# Fitting a helical minibinder to ParE

The starting design is a helical minibinder of 88 residues that lays its first two helices against plasmid stabilization protein ParE.

Target sequence: MRIVWTVCARQKRDQAIEYVAQESLRPAFNQLNEIELQADRLLEHPNMGRPGKIRGTRELVIRHTPFIIGCRVKGDVVQIVRFLHGAQNR

Starting design: NPEDKKILSEEEIKAIVKEQEELLKEVKKFFEKRRKKSEEAQYSGRLMVKIHIKMVKKLIKRAEISGSEEGKKKLEKILKELKELLKQ

A model of the two together, with the target as the first chain:
């Protein structure tokens, strides 16, 4: 299995990381590292997290960050289709 | 951004430079660990280098408007090192 980010989810992640970096680079570095580390767990546990708002998806809360990713299994790919801030409209 | 135009003392600039030198070491490690991994890991390595470049460019302007030639030179050295990472 491999992880693929949709263009939209990747852009949302990049924008969020860049926003955090405007204040300080170290939190942005740490949050991106957490996102990647915890998303990689989907390779071994593709159904972890909770049922997502969109049918057929799951939501993974990224620990030590305010972020949530939405994913789905499509063949041999775990596709990350959503990236959002947990304090905003979910 | 108004904060980007604030005049800084020489001590504040020296602290910023020291922090950026430590961050450079961390960003280099992050980038190098990902060079031989998945395409997404390599992309995120480059993303952090690019983000650091943007921040250092802003700090170079802050050092410039604050009249710190030494701070500016040290930050420009950091910028050069970050740009070289992207060429590899």
């Amino acid at each position: 299995m491999r992880i693929v980010w949709t263009v939209c989810a990747r852009q949302k992640r990049d924008q969020a990381i860049e926003y955090v970096a405007q204040e300080s680079l170290r939190p942005a570095f740490n949050q991106l590292n957490e996102i990647e580390l915890q998303a990689d767990r989907l390779l071994e546990h593709p159904n972890m997290g909770r049922p997502g708002k969109i049918r057929g998806t799951r939501e993974l809360v990224i620990r030590h960050t305010p972020f949530i990713i939405g994913c789905r299994v499509k063949g041999d790919v775990v596709q990350i289709v959503r990236f959002l801030h947990g304090a905003q409209n979910r | 951004n108004p904060e980007d135009k604030k005049i800084l003392s020489e001590e504040e600039i020296k602290a910023i430079v020291k922090e950026q030198e430590e961050l450079l070491k961390e960003v280099k490690k992050f980038f190098e660990k990902r060079r031989k991994k998945s395409e997404e890991a390599q992309y995120s390595g480059r993303l952090m280098v690019k983000i650091h470049i943007k921040m250092v460019k802003k700090l170079i302007k802050r050092a410039e408007i604050s009249g710190s030639e030494e701070g500016k030179k040290k930050l420009e050295k950091i910028l050069k090192e970050l740009k070289e990472l992207l060429k590899q």

On binder helix 1, L23 and F30 rest on the target's L25 and F29 respectively, while E26 pairs with target R26. On helix 2, E40 meets the target's W5, R10 and R13, and L47, M48, I51 and M55 form a nonpolar stripe along the target's helical surface.

Every structure and binding outcome here comes from computation, not experiment. Each candidate is built on the best design so far, the incumbent, and compared with it. Residues belong to the binder unless assigned to the target.

## Helix 2 and its neighbors

What does H52->Y do in helix 2? Predicted affinity is about the same, and the starting design remains the incumbent. Tyrosine rests on target L25 just as histidine does, while I51 loses touch with that leucine. The larger ring seems to offer nothing extra.

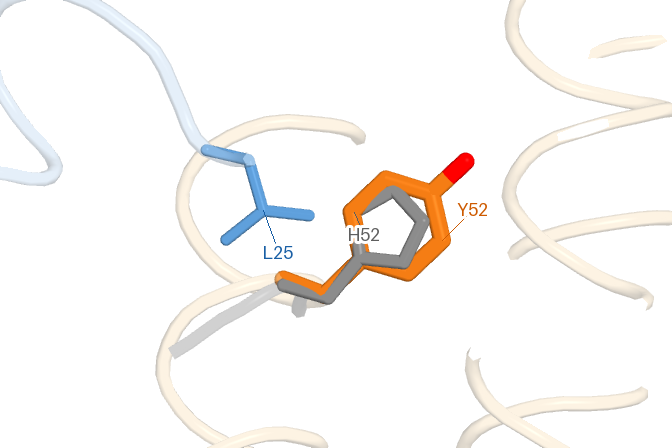
H52->Y beside target L25, with the old side chain in gray, the new one in orange and the target in blue. Each close-up shows one of several predicted models, with close polar atoms joined by dashes; the description keeps to bonds found in a majority of the models.

Does L47->I, a change of branching on the same helix, matter? The predicted effect is neutral, so leucine stays. Either isomer lies against target D14. Some packing elsewhere falls away, including that of Y43 on target D14, at no apparent cost.

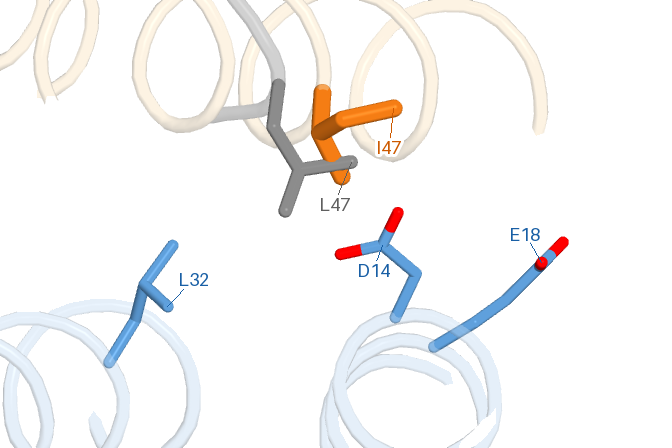
L47->I with the target's D14, E18 and L32.

How does E40->L fare near the start of helix 2? This candidate is expected to be a weaker binder and is set aside. Leucine still leans on target W5, but it cannot reproduce glutamate's salt bridges with the target's R10 and R13. Leaving those arginines without their acidic partner is the likely cost.

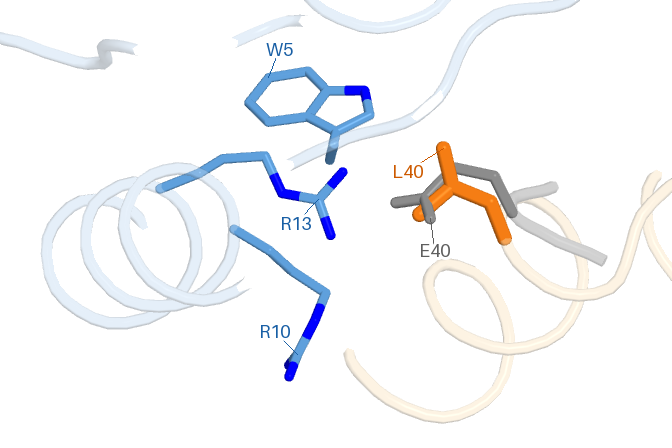
E40->L among the target's W5, R10 and R13.

What if E26->Q on helix 1 comes together with E40->I and L47->V on helix 2? By the model, the candidate is far less likely to bind, and the incumbent stands. It cannot be placed reliably on ParE, so its contacts are unknown. The substitutions remove the acids that pair with the target's R26, R10 and R13 and shorten the side chain at target D14. Lost charge pairing is a plausible cause, though the blame cannot be divided.

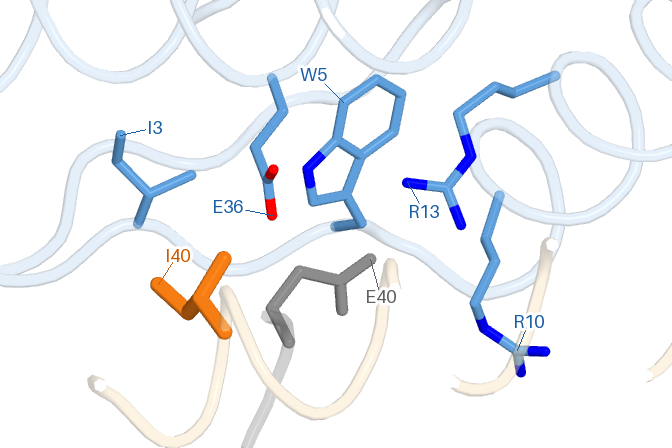
E40->I with the target's I3, W5, R10, R13 and E36.

What comes of M48->A, in the middle of helix 2? Predicted affinity is higher, and this candidate becomes the incumbent. Methionine spreads over the target's A28, F29 and L32, whereas alanine touches only F29 of these. I51 shifts from target L25 to target F29, and K54 gives up its salt bridge with target E18. The smaller side chain may let the helix settle more comfortably, a reminder that touching more residues need not mean fitting better.

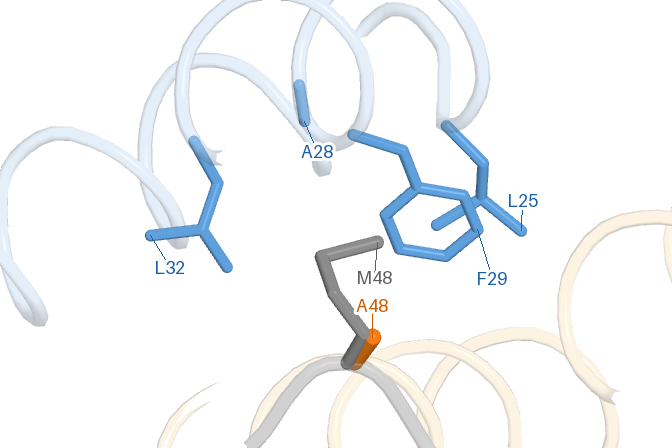
M48->A facing the target's L25, A28, F29 and L32.

With A48 in place, how does the aromatic substitution E40->Y do? The predicted effect is negative, and glutamate is kept. Tyrosine lies against target V4 instead of target W5, and the salt bridges to the target's R10 and R13 vanish. Y43 also lets go of target D14. A new pairing of K37 with target D40 apparently does not make up for these losses.

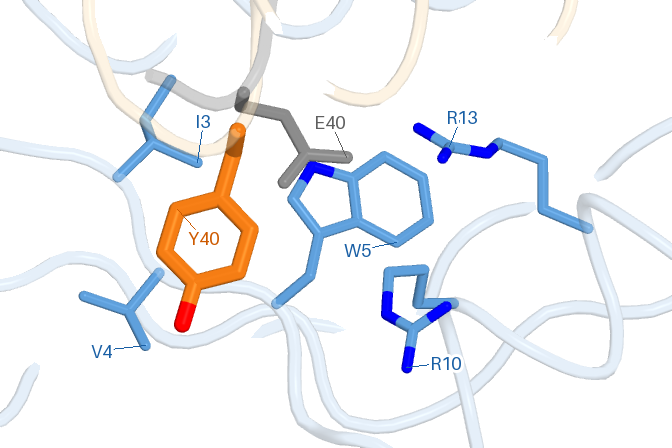
E40->Y near the target's I3, V4, W5, R10 and R13.

What about Q42->A, a little further along helix 2? The model makes this candidate more likely to bind, so A42 is carried forward. Neither residue has a lasting contact with ParE, so the effect is presumably indirect, perhaps through alanine's preference for helices. Elsewhere, L23 and E26 reach target F29 and F30 reaches target E36, while some polar links drop out, including that between E40 and target R13.

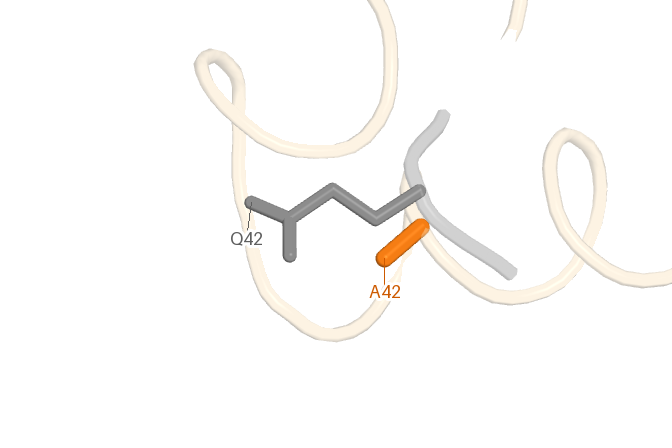
Q42->A, with no target residue near enough to be drawn.

## Around the target's arginines

How do E19->Y and E26->L on helix 1 combine with M55->D on helix 2? Predicted affinity is lower, and none is retained. Leucine only grazes the target's R26 and F29, where glutamate makes a salt bridge and a packing contact. Position 19 stays at the fringe, and D55 sets a charge against nonpolar target L25. Either the lost bridge or the mismatched aspartate could be responsible.

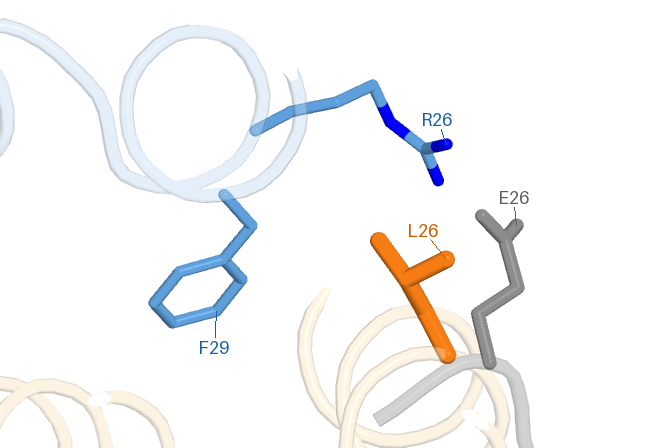
E26->L beside the target's R26 and F29.

And the small, polar substitution E26->T on its own? It is expected to give a weaker binder, so E26 stays. Threonine hydrogen-bonds to target R26, but the salt bridge and the contact with target F29 are gone. A neutral hydroxyl seems a poor stand-in for a carboxylate opposite this arginine.

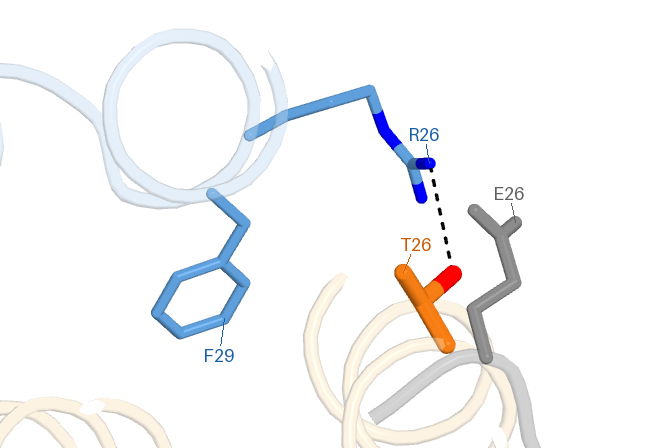
E26->T with the target's R26 and F29.

What happens when F30->S on helix 1 joins E40->D and Y43->Q on helix 2? Predicted affinity hardly moves, and the incumbent holds. Serine gives up phenylalanine's contacts with the target's F29, L32, N33 and E36. In the incumbent, E40 lies on the target's V4 and W5 and hydrogen-bonds to the latter's backbone; aspartate stays on target W5 and pairs with target R13. Glutamine keeps tyrosine's contact with target R10 and adds a hydrogen bond. Each change may be harmless, or gains and losses may cancel.

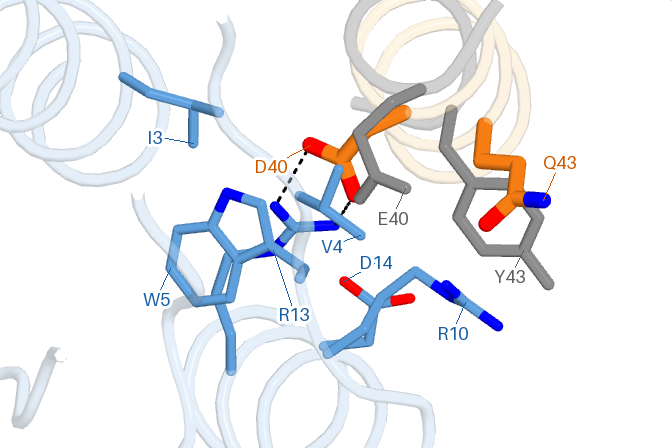
E40->D and Y43->Q with the target's I3, V4, W5, R10, R13 and D14.

What does the largest side chain do, in E40->W? The predicted effect is strongly negative, and the candidate is dropped. Tryptophan covers the target's V4 and W5 as glutamate does, but loses the hydrogen bond to the backbone of target W5. That modest difference hardly explains so large a fall. Placing an uncharged, bulky ring near the target's arginines may contribute.

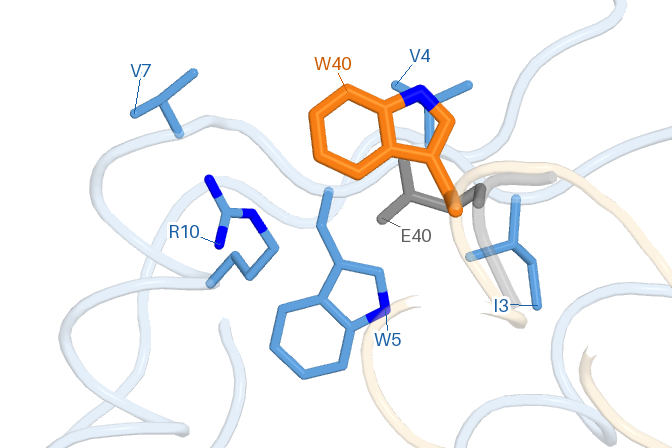
E40->W among the target's I3, V4, W5, V7 and R10.

## Along the target's helical face

Back on helix 1, how does L23->Q turn out? The candidate is less likely to bind, by the model, and leucine remains. Leucine spans the target's L25 and F29, while glutamine keeps only the former, and nearby E26 loses its salt bridge with target R26. A nonpolar side chain probably suits this greasy patch and may help hold its neighbor in position.

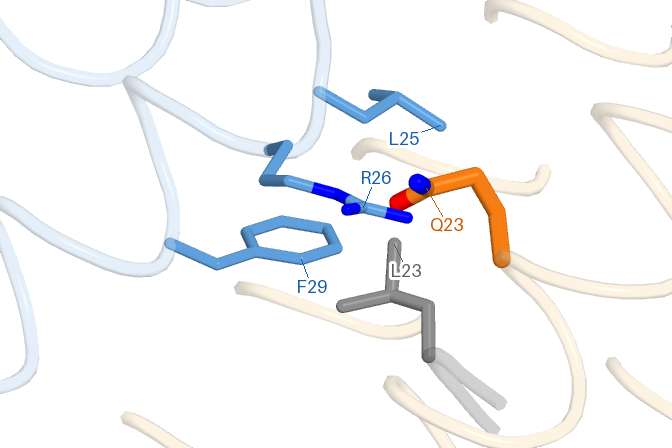
L23->Q beside the target's L25, R26 and F29.

Does enlarging a ring on helix 2 with Y43->W change anything? Expected binding is much the same, so tyrosine stays. Either ring lies against target R10, and the rest of the interface is undisturbed. The added surface appears to find no new partner.

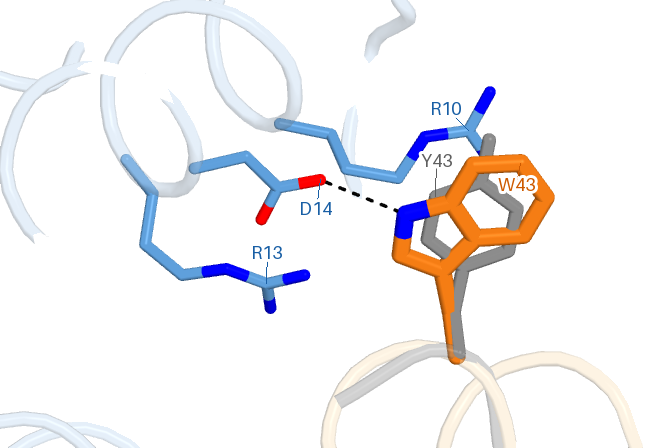
Y43->W with the target's R10, R13 and D14.

What of I51->F, two turns further on? Predicted affinity is lower, leaving the incumbent in place. Isoleucine touches the target's A21 and L25, but phenylalanine lies on the target's I17 and E18, the very residues that L47 now loses. The ring seems to displace a neighbor instead of extending the interface.

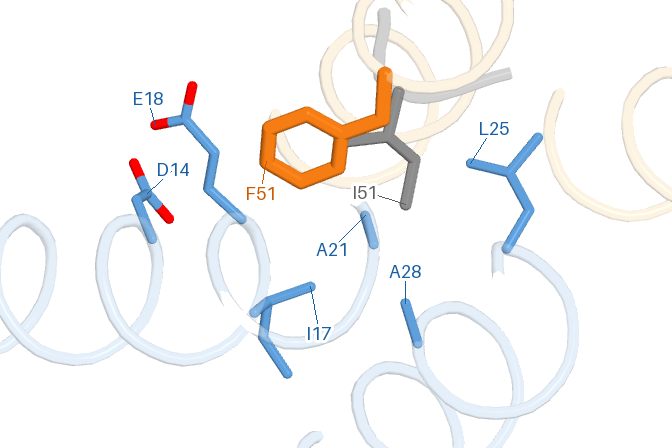
I51->F among the target's D14, I17, E18, A21, L25 and A28.

How does F30->N play out on helix 1? The predicted effect is positive, making this the new incumbent. Phenylalanine covers the target's F29, L32, N33 and E36, whereas asparagine merely brushes target N33. Polar links return elsewhere: R34 with target N33, E40 with target R13, and Y43 with target D14. These also reappear in candidates with lower predicted affinity, so they cannot be the whole explanation. The ring may simply be dispensable at this partly polar site, which would also fit the neutral result for the combination containing serine.

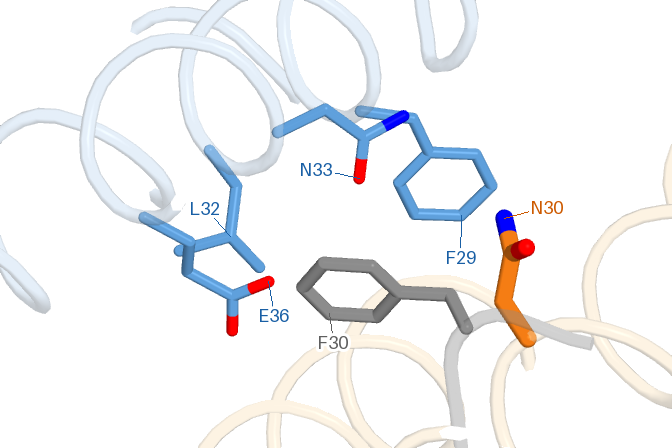
F30->N facing the target's F29, L32, N33 and E36.

What follows from reversing a charge on helix 1 with E26->K? The candidate is expected to be a much weaker binder and is not kept. Glutamate pairs with target R26, while lysine finds no stable partner. Repulsion between like charges is a reasonable inference, and it fits the milder penalty for neutral threonine.

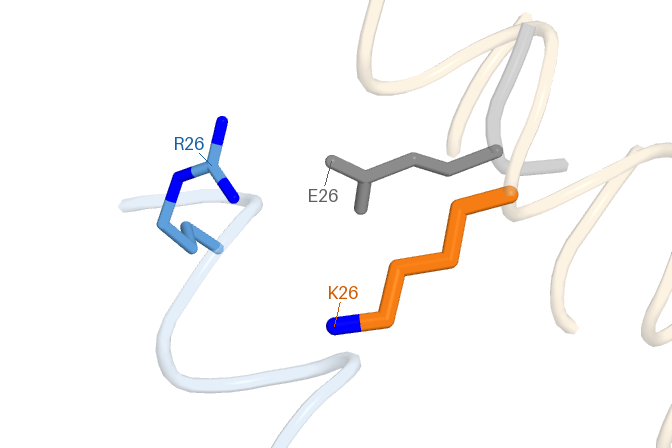
E26->K opposite target R26.

How does the design respond to L23->K on helix 1 with E40->F and I51->A on helix 2? Predicted affinity is far lower, and the incumbent is unchanged. No dependable bound arrangement emerges, so only the old contacts offer clues. The candidate puts a charge where leucine meets the target's L25, R26 and F29, removes the acid serving the target's R10 and R13, and trims the side chain on the target's I17 and E18. Any of these could contribute.

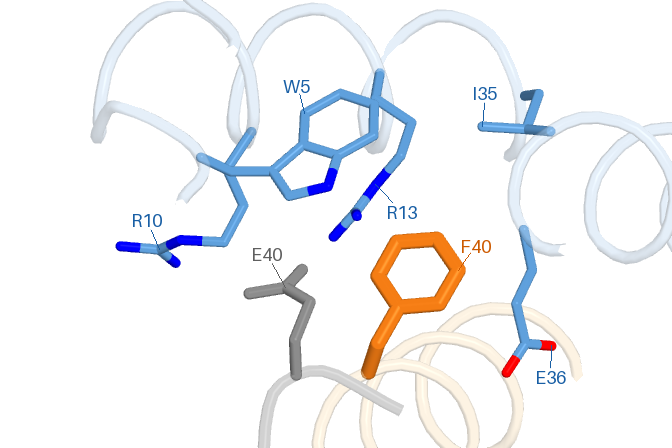
E40->F with the target's W5, R10, R13, I35 and E36.

Does Q20->M, earlier in helix 1, make a difference? By the model, binding is about as likely as before, and glutamine stays. Methionine settles against target L25, which glutamine only skims, but a closer contact at this edge seems to count for little.

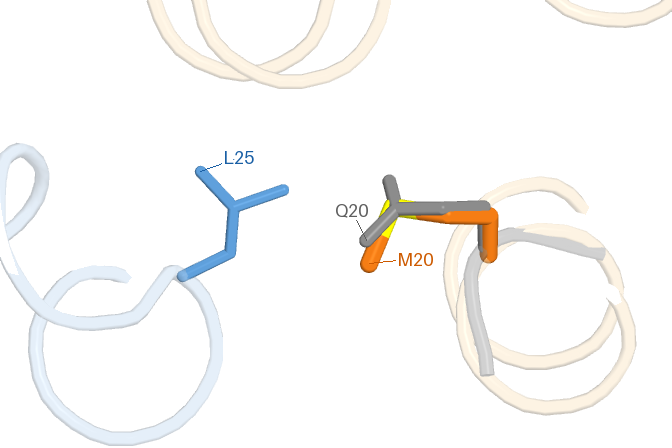
Q20->M next to target L25.

What do S44->I and V56->A on helix 2 do alongside K77->E on helix 3? The candidate is expected to be a stronger binder and takes over as the incumbent. Serine touches target L32 and hydrogen-bonds to target E36. Isoleucine trades that bond for packing across the target's R13, L32 and E36, and L47 now reaches target L32 too. Positions 56 and 77 have no persistent contact with ParE before or after. Isoleucine may fill the space between the target's leucine and the carbon stems of its charged residues, but no candidate separates its effect from the others.

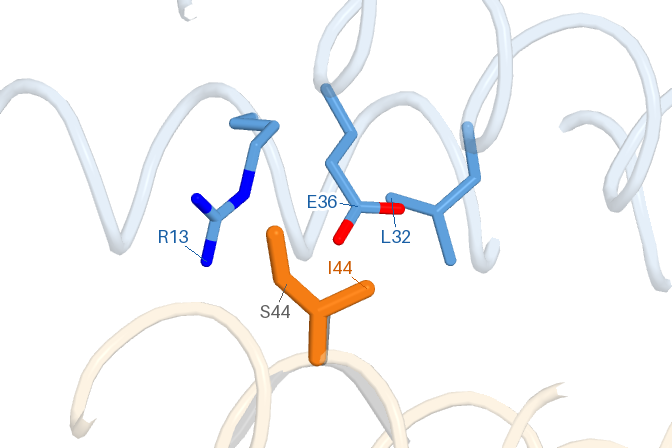
S44->I among the target's R13, L32 and E36.

## The interface as a whole

The best design overall carries F30->N, Q42->A, S44->I, M48->A, V56->A and K77->E. Its predicted affinity is far higher than that of the starting design, and its interface is modelled with confidence.

Final design: NPEDKKILSEEEIKAIVKEQEELLKEVKKNFEKRRKKSEEAAYIGRLAVKIHIKMAKKLIKRAEISGSEEGKKKLEEILKELKELLKQ

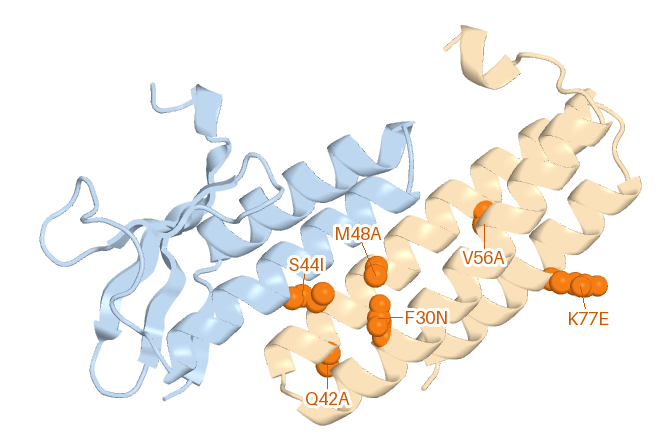
The final complex, with ParE in pale blue, the binder in pale orange and the side chains that differ from the start as orange spheres.

The predictions favor acids opposite ParE's arginines: E26 for target R26, and E40 for the target's R10 and R13 beside its W5. Aspartate at 40 is tolerated in the one combination that includes it. R34 and K37 supply the complementary charge for the target's E36 and D40, and position 43 accepts either tyrosine or tryptophan against target R10.

Between these charged sites, the predictions favor nonpolar side chains of moderate size. L23, V27, I51 and M55, joined by H52, cover the patch around the target's L25 and F29. I44 and L47 meet target L32, although the support for I44 comes only from a combined change. Less bulk is preferred at 48 and 30, with alanine and asparagine respectively, and alanine is favored away from the interface at 42.

The changes to avoid, by the model, are a neutral or especially a positive residue at 26, a hydrophobic or aromatic one at 40, a polar one at 23, and a bulky ring at 51.